Interface edits in a minibinder against Methanocaldococcus jannaschii MJ0282

Target, from the uncharacterized protein MJ0282: MKMFHKIYFGDSVVKLTEEMVKSLENEIVFIATASKDGVPNVAAMRAIKVLDAEKGIVLIADNFMNKTLKNILENPKVALTTANCKDMPYQYKGTAEYYKEGEYLKIAEEVDKALKPDLKPKGAVVIKITEIYNLKSGPDAGKLIAKDE

Starting binder, 74 residues: GSLIELLFLQFMADQGDDKEENLEDASELKEFAEEELEELENEGSDSEERFEEIEMLKQMIAFLEALMAAMRAS

Backbone model:
């Protein structure tokens, strides 16, 4: 008897720390995607907002996504990392959905407007983060920090 | 500035096979580069960094014009 199945269900979401939010929203972020056949692509992204740090929800505004978007539409698995190893380097894995309209598009419009007033997104990629790995050099490099089951 | 360069590199690296979407994106980037060029040319101070940005933007605009022309001809 016991147990503790409830504890595991209560911890099924991945939380982003304040440091992770700062990194994702203020650095260049590389997104890795793959086709349904596993053909990889990597692209640099800047128009990013953390929508819900407690649930690990991240939005990326679609500015000139083409191969990346095609991959996401046929394979929702993505990975993210930041370009700057000195400030909170992490690797994130998650699942992505794409929105061409509605509230997520409106949020993407505000993210773009803050970067450049006349930049307009075609849509929004919304990612639920499911795994986080430490990339800081040292004894904990590469270790899993959090995982959503 | 550096945002326009990032967007240009993203467009070039992530460009797909949809000709109409590629033309729209290239046109939008060209407009952004033209706006930045106009702002830099209208400033009253000269610096080596500003001169290099102006030349880079001119080259980016010329490249995008040639790219769009090639796409329309194909």
């Amino acid at each position: 008897m016991k147990m503790f199945h409830k504890i595991y269900f209560g911890d099924s979401v991945v939380k982003l720390t304040e440091e992770m939010v700062k990194s994702l929203e203020n650095e260049i972020v590389f997104i890795a995607t793959a086709s349904k056949d596993g053909v990889p692509n990597v692209a640099a992204m800047r128009a990013i907002k953390v929508l819900d740090a407690e649930k690990g929800i991240v939005l990326i505004a679609d500015n000139f996504m083409n191969k990346t978007l095609k991959n996401i539409l046929e394979n929702p698995k993505v990975a993210l990392t930041t370009a700057n190893c000195k400030d909170m380097p992490y690797q994130y894995k998650g699942t992505a959905e794409y929105y061409k309209e509605g509230e997520y598009l409106k949020i993407a419009e505000e993210v773009d407007k803050a970067l450049k007033p006349d930049l307009k997104p075609k849509g929004a990629v919304v990612i639920k983060i499911t795994e986080i790995y430490n990339l800081k050099s040292g004894p904990d490099a590469g270790k899993l920090i959090a995982k959503d089951e | 500035g550096s945002l326009i360069e990032l967007l240009f590199l993203q467009f070039m690296a992530d460009q797909g096979d949809d000709k109409e979407e590629n033309l729209e994106d290239a046109s939008e980037l060209k407009e952004f580069a033209e706006e930045e060029l106009e702002e830099l040319e209208n400033e009253g101070s000269d610096s080596e960094e500003r001169f290099e940005e102006i030349e880079m933007l001119k080259q980016m605009i010329a490249f995008l014009e040639a790219l769009m022309a090639a796409m329309r001809a194909s």

The binder's first two helices face a target site comprising Ile28, the stretch from Asn41 to Arg46, a loop and helix spanning Asn63 to Thr68, and the segment from Leu115 to Lys122. Below, edited residues belong to the binder and their contact partners to the target. All structures and outcomes are computed predictions, plausible but untested by experiment.

Trial 1 combines Gln10→Tyr, Phe11→Ile and Glu28→Trp. Gln10 touches target Met45 and hydrogen-bonds to the Asn63 backbone, while the other two lie against Phe64. The set is predicted to be affinity-reducing. Tyr10 bonds to the Met65 backbone instead and Trp28 reaches Lys116 and Leu119, but binder Asp25 loses its salt bridge to Lys122. The larger rings may unsettle their neighbours.

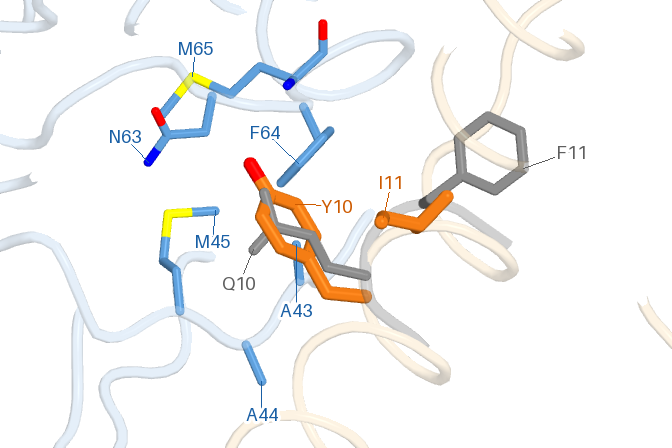
Gln10→Tyr and Phe11→Ile near target Met45, Phe64 and Met65, with old side chains gray, new ones orange and target residues blue. These views use one predicted model apiece and draw its polar contacts as dashes; some don't hold up in repeat predictions, and the text doesn't count them.

Trial 2 makes Leu7→Phe, Asp25→Tyr and Glu28→Val. All three originals touch target Phe64, and Asp25 also bonds to Asn66 and pairs with Lys122. With these edits applied, predicted binding is maintained, and they are not adopted. Each replacement still meets Phe64, and Tyr25 hydrogen-bonds to Lys122 and the Met65 backbone, perhaps offsetting the lost salt bridge.

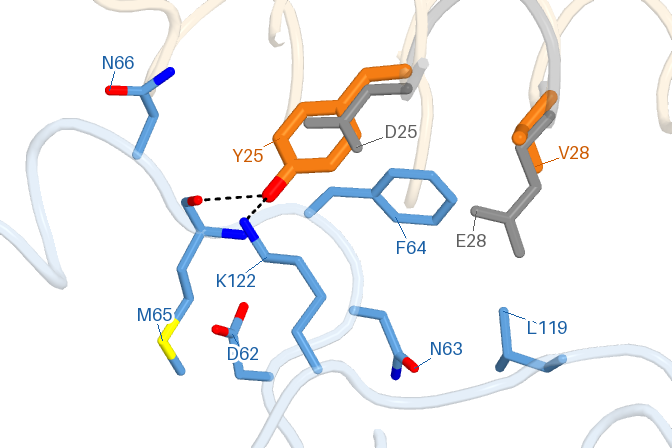
Asp25→Tyr and Glu28→Val near target Phe64, Met65 and Lys122.

Trial 3 changes the same aspartate alone, Asp25→Met. Versus the working design, still the starting sequence, it is modelled to bind worse. Methionine rests on target Phe64 and Lys122 without the polar bonds, suggesting that nonpolar contact alone is a poor substitute.

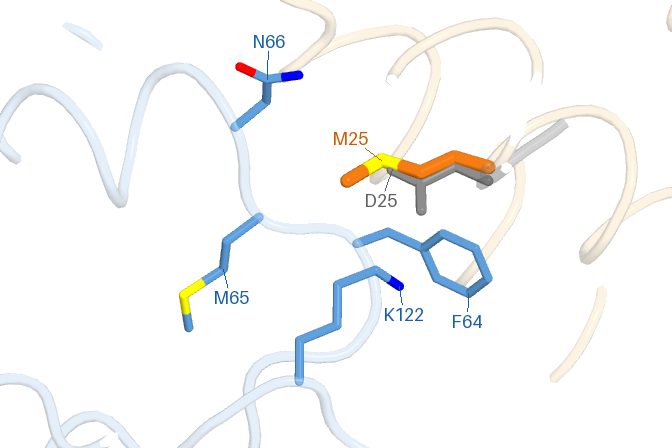
Asp25→Met beside target Phe64, Asn66 and Lys122.

Trial 4 introduces Leu6→Glu, Gln10→Met, Asn22→Leu and Glu35→Lys. Leu6 lies on target Ile28 and Arg46, Gln10 meets Met45, Asn22 grazes Asn66, and Glu35 pairs with Lys116. The expectation is that these edits greatly weaken binding. The binder cannot be placed reliably, so contacts offer no explanation.

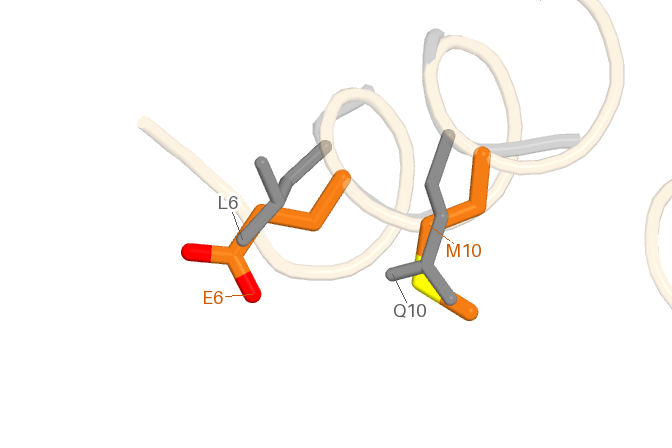
Gln10→Met and Leu6→Glu, with the earlier binder overlaid on the new pose and no target residue shown.

Trial 5 concerns Leu6→Gln, Gln10→Tyr, Glu21→Asn and Asp25→Tyr. The first two originals touch target Arg46 and Met45, respectively, and both acids engage Asn66 and Lys122. Here predicted binding worsens sharply, and the binder's placement is uncertain. As in trial 4, position 6 turns polar and Gln10 is lost, but neither change is isolated.

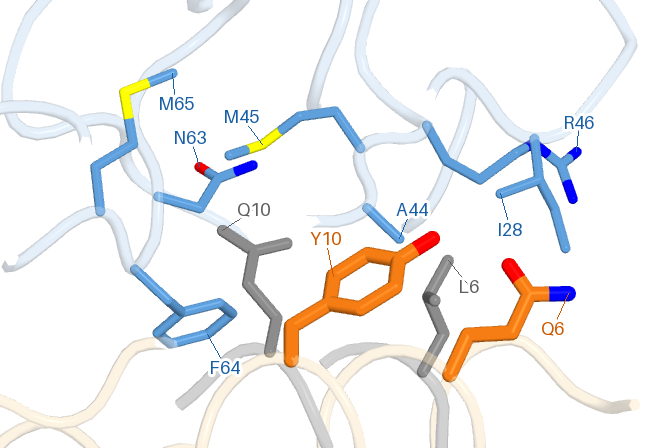
Gln10→Tyr and Leu6→Gln with target Ile28, Met45 and Arg46.

Trial 6 applies Leu3→Met, Gln15→His, Asp25→Ile and Leu29→Ile. Leu3 touches target Leu115 and Lys116, Gln15 skims Asn66 and Lys67, and the others lie on Phe64. The prediction classes the set as affinity-reducing. Met3 keeps only Leu115 and Ile25 only Phe64, and binder Glu21 loses its bridge to Lys122. Lost charge pairing may contribute.

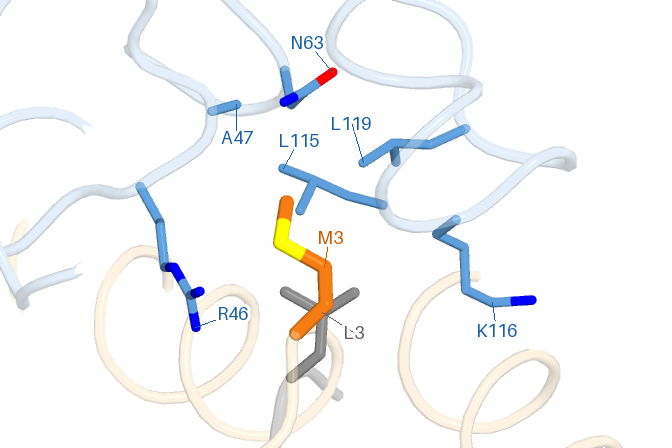
Leu3→Met near target Arg46, Leu115 and Lys116.

Trial 7 makes Leu6→Val, Gln15→Met and Glu53→Asp. Leu6 sits on target Ile28 and Arg46, Gln15 is peripheral, and Glu53 has no consistent partner. With these applied, predicted binding is slightly enhanced, and all three enter the working design. Val6 keeps both partners, while binder Gln10 gains Phe64 and Asp14 gains packing against Met65 and Asn66. The smaller valine may let the helix settle closer, although credit cannot be assigned.

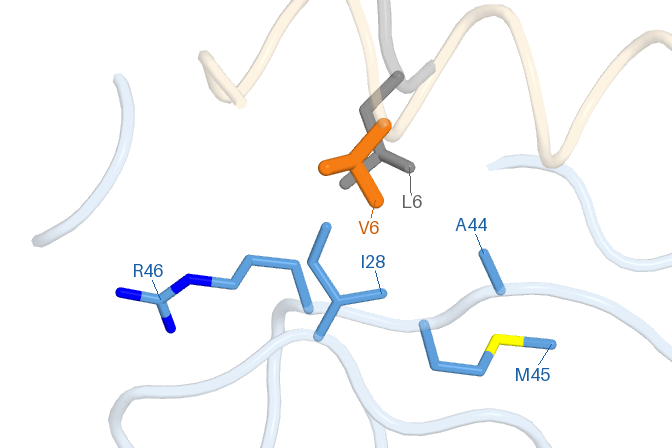
Leu6→Val beside target Ile28 and Arg46.

Trial 8 revisits that contact with target Ile28 and Arg46 through Val6→Tyr. Versus the working design, it is computed to bind slightly worse. Tyr6 loses Arg46, and binder Gln10 trades Phe64 for the Asn63 backbone, consistent with a preference for something compact at position 6.

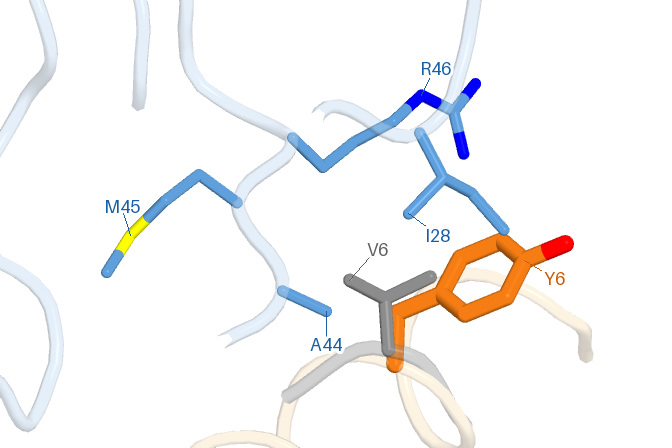
Val6→Tyr beside target Ile28 and Arg46.

Trial 9 combines Leu7→Ile, Asp25→His and Leu29→Phe, all at positions touching target Phe64. The edits are expected to weaken binding. Ile7 and Phe29 retain their partners, whereas His25 leaves Phe64 and holds Lys122 by a hydrogen bond. The missing negative charge is one plausible cause.

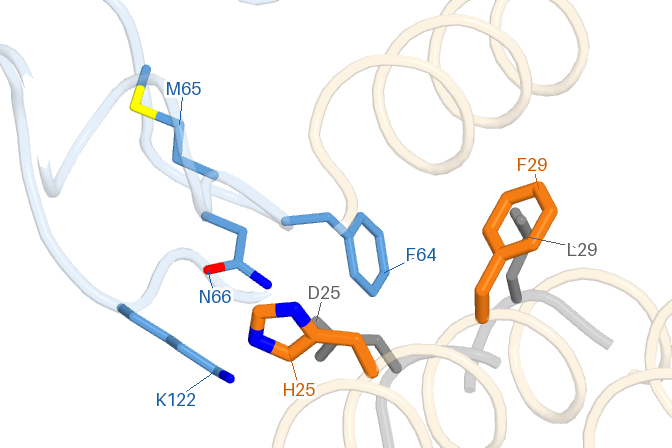
Asp25→His and Leu29→Phe near target Phe64, Asn66 and Lys122.

Trial 10 concerns Leu3→Trp, Met15→Glu, Asp25→Phe and Glu35→Lys. Leu3 touches target Arg46, Leu115 and Lys116, Met15 is peripheral, and the acids pair with Lys122 and Lys116, respectively. Modelled binding worsens greatly. Trp3 adds Leu119 and Phe25 spreads along the Phe64 loop, but both salt bridges disappear. Added packing apparently cannot make up for poorer charge matching.

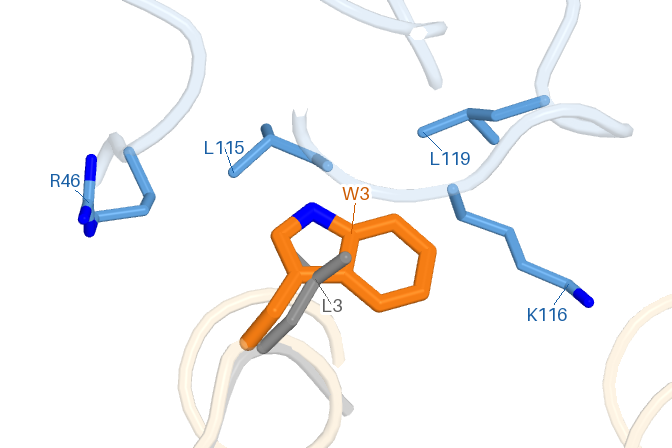
Leu3→Trp among target Arg46, Leu115, Lys116 and Leu119.

Trial 11 makes Asp25→Trp alone, replacing a polar partner of target Asn66 and Lys122. The edit is predicted to be affinity-reducing. Tryptophan covers Phe64, Met65, Asn66 and Lys122 but forms no polar bond with them, which supports the reading of trial 3.

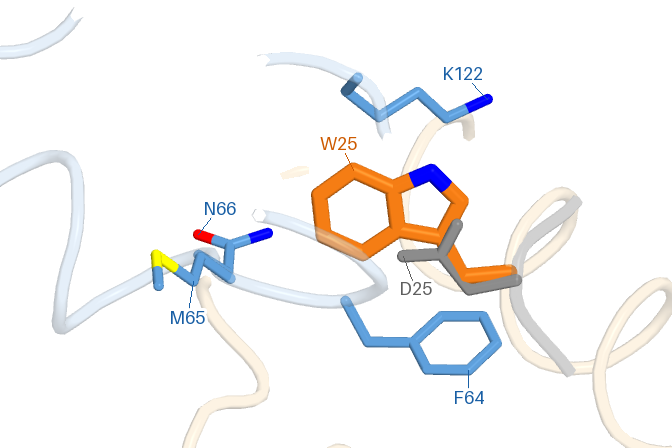
Asp25→Trp beside target Phe64, Met65, Asn66 and Lys122.

Trial 12 introduces Ala13→Gln in the first helix, where alanine offers only a backbone hydrogen bond to target Lys67. With it applied, predicted binding is enhanced, and the edit is kept. Gln13 preserves that bond, lies against Ala43 and bonds to the Ala44 backbone, while binder Leu9 also meets Ala44. The longer side chain probably helps by reaching a strand that alanine leaves underused.

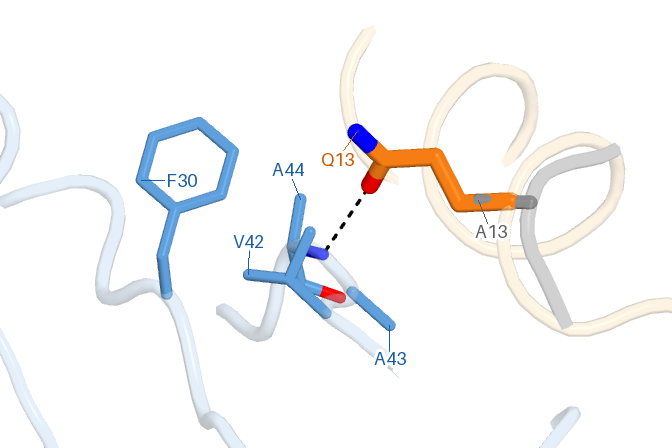
Ala13→Gln near target Phe30, Val42, Ala43 and Ala44.

Trial 13 applies Leu3→Ile, Gln13→Leu and Phe32→Leu. Leu3 touches target Leu115 and Lys116, Gln13 the Ala43 strand, and Phe32 Lys116, Asp118 and Leu119. Versus the working design, the variant is modelled to bind about equally well and is set aside. Ile3 adds Arg46, Leu32 keeps its partners, and Leu13 covers Ala43 and Ala44. Reaching that strand may matter more than the particular hydrogen bond.

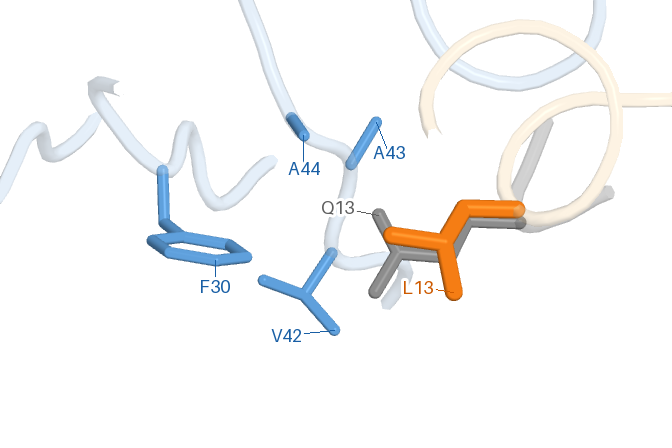
Gln13→Leu near target Val42, Ala43 and Ala44.

Trial 14 makes Gly1→Gln at the amino terminus, which has no lasting target contact. The expectation is that binding is essentially unchanged, and glycine stays. Gln1 reaches target Ile28 while binder Val6 loses Arg46, possibly an even exchange.

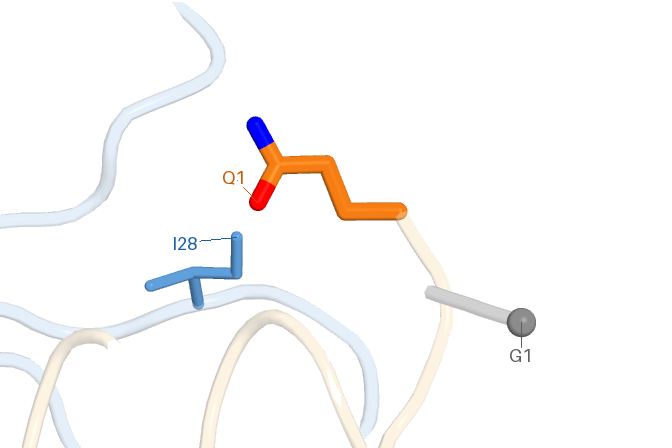
Gly1→Gln near target Ile28, with the earlier binder overlaid on the new pose.

Trial 15 concerns Leu7→Phe, Gly16→Tyr, Asp25→Val and Phe32→Tyr. Leu7 and Phe32 share target Leu119, Gly16 grazes Asn66 and Lys67, and Asp25 pairs with Lys122. In this case computed binding worsens. Phe7 adds Asn63, Tyr16 extends to Lys70, and Tyr32 exchanges Asp118 for Phe64. Val25 lacks aspartate's polar bonds, which may outweigh those additions.

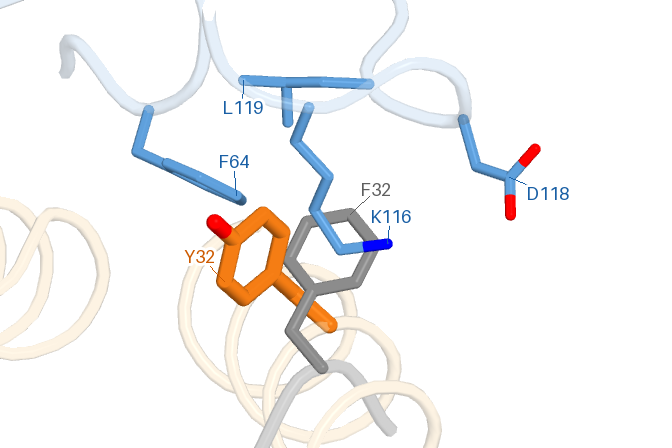
Phe32→Tyr among target Phe64, Lys116, Asp118 and Leu119.

Trial 16 combines Leu3→Tyr, Gln10→Phe, Asp14→Leu and Asp25→Tyr. Leu3 meets target Leu115, Gln10 and Asp25 touch Phe64, and Asp14 hydrogen-bonds to Asn41, Thr68 and the backbone from Asn66 to Thr68. The set is predicted to be strongly affinity-reducing. No dependable arrangement emerges. Leucine cannot reproduce the side-chain bonds of Asp14, but the other edits could also be responsible.

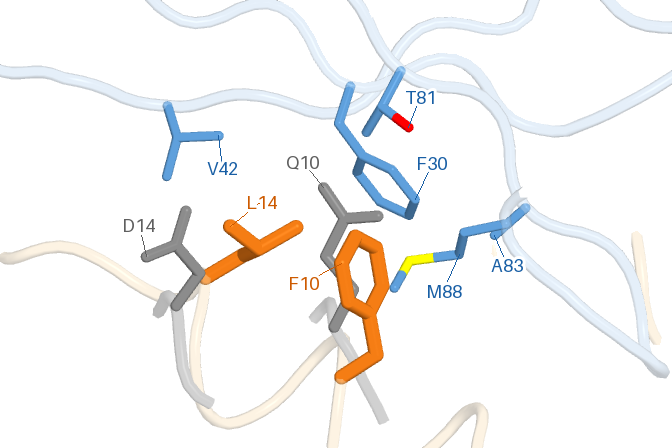
Asp14→Leu and Gln10→Phe with target Phe30, Val42 and Met88, the earlier binder overlaid on the new pose.

Trial 17 makes Glu21→Lys, Phe32→Leu, Glu35→Asn and Glu36→Asp along the second helix. Glu21 pairs with target Lys122, Phe32 lies on the Leu119 loop, Glu35 pairs with Lys116 but sits near the like-charged Asp118, and Glu36 has no regular partner. With these applied, predicted binding is enhanced, and all four are carried forward. Lys21 bonds to the Met65 backbone, Leu32 adds Phe64, Asn35 bonds to Asp118, and Asp36 takes over Lys116. Relieving repulsion while preserving a salt bridge is a likely benefit, though no edit is tested alone.

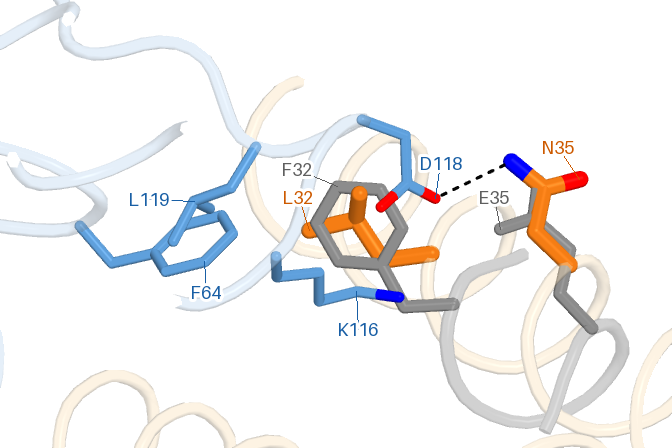
Phe32→Leu and Glu35→Asn near target Phe64, Lys116 and Asp118.

Trial 18 applies Gln13→Ile, Glu28→Met, Leu29→Met and Asn35→Tyr. Gln13 bonds to target Ala44 and Asn35 to Asp118. Glu28 now pairs with Lys122 and, like Leu29, touches Phe64. Versus the working design, the variant is predicted to bind far worse. The replacements still touch Ala43, Phe64 and Asp118, but those polar bonds vanish, and their combined loss may explain the drop.

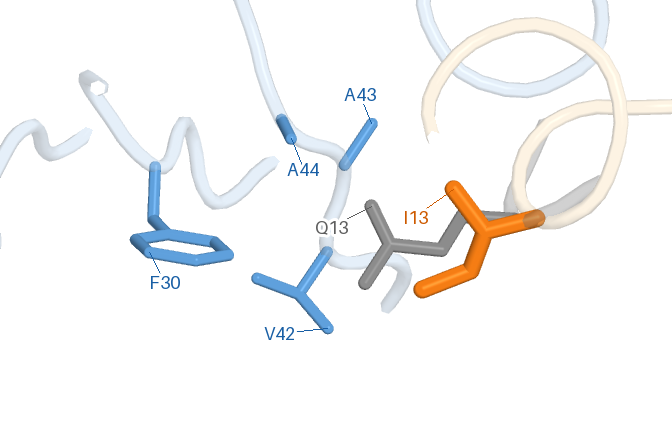
Gln13→Ile near target Val42, Ala43 and Ala44.

Trial 19 introduces Asp14→Asn, Lys21→Gln and Glu28→Asp. Asp14 bonds to target Asn41 and Thr68, Lys21 to the Met65 backbone, and Glu28 to Lys122. Binding is expected to stay about the same, and the edits are not retained. Asn14 keeps Thr68 and bonds to the Phe64 backbone, suggesting that a neutral amide can serve here. Gln21 and Asp28 lose their polar bonds, and the contacts do not show why that is tolerated.

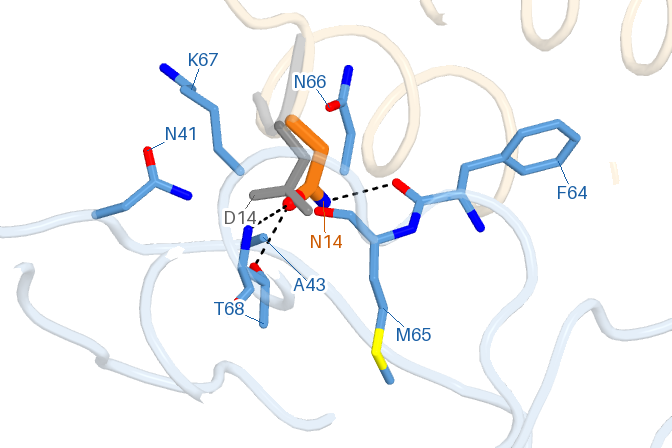
Asp14→Asn among target Asn41, Phe64, Asn66, Lys67 and Thr68.

The best design overall comes from trial 17 and is predicted to bind far better than the start, with a confidently modelled interface. It carries Leu6→Val, Ala13→Gln, Gln15→Met, Glu21→Lys, Phe32→Leu, Glu35→Asn, Glu36→Asp and Glu53→Asp.

Final binder: GSLIEVLFLQFMQDMGDDKEKNLEDASELKELAENDLEELENEGSDSEERFEDIEMLKQMIAFLEALMAAMRAS

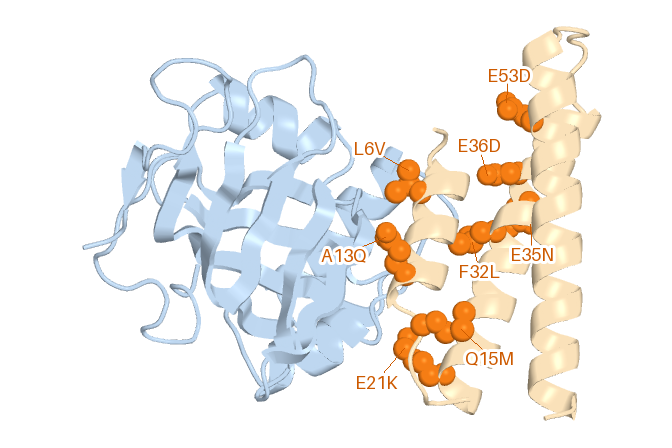
The final complex, with the target pale blue, the binder pale orange and side chains that differ from the start as orange spheres.

The predictions favor moderately sized nonpolar side chains bordered by well-matched polar ones. Binder leucines 7, 29 and 32 gather around target Phe64, Leu3 covers Leu115, and a compact Val6 meets Ile28. Binder Gln10 and a side chain at 13 long enough to reach target Ala43 and Ala44 engage the strand, while position 14 suits a small hydrogen-bonding residue, aspartate or possibly asparagine, facing Thr68. On the second helix, the favored arrangement places acids at 25 and 28 toward target Lys122, a neutral amide at 35 toward Asp118, and an acid at 36 toward Lys116.

The clearest thing to avoid, on these predictions, is trading polar bonds for nonpolar bulk, especially at binder Asp25, where only a combination containing a hydrogen-bonding tyrosine holds level. Tyrosine at position 6 is mildly disfavored. Replacing Gln10, making position 6 polar and placing lysine at 35 also accompany weaker predicted binding, although each is seen only alongside other edits.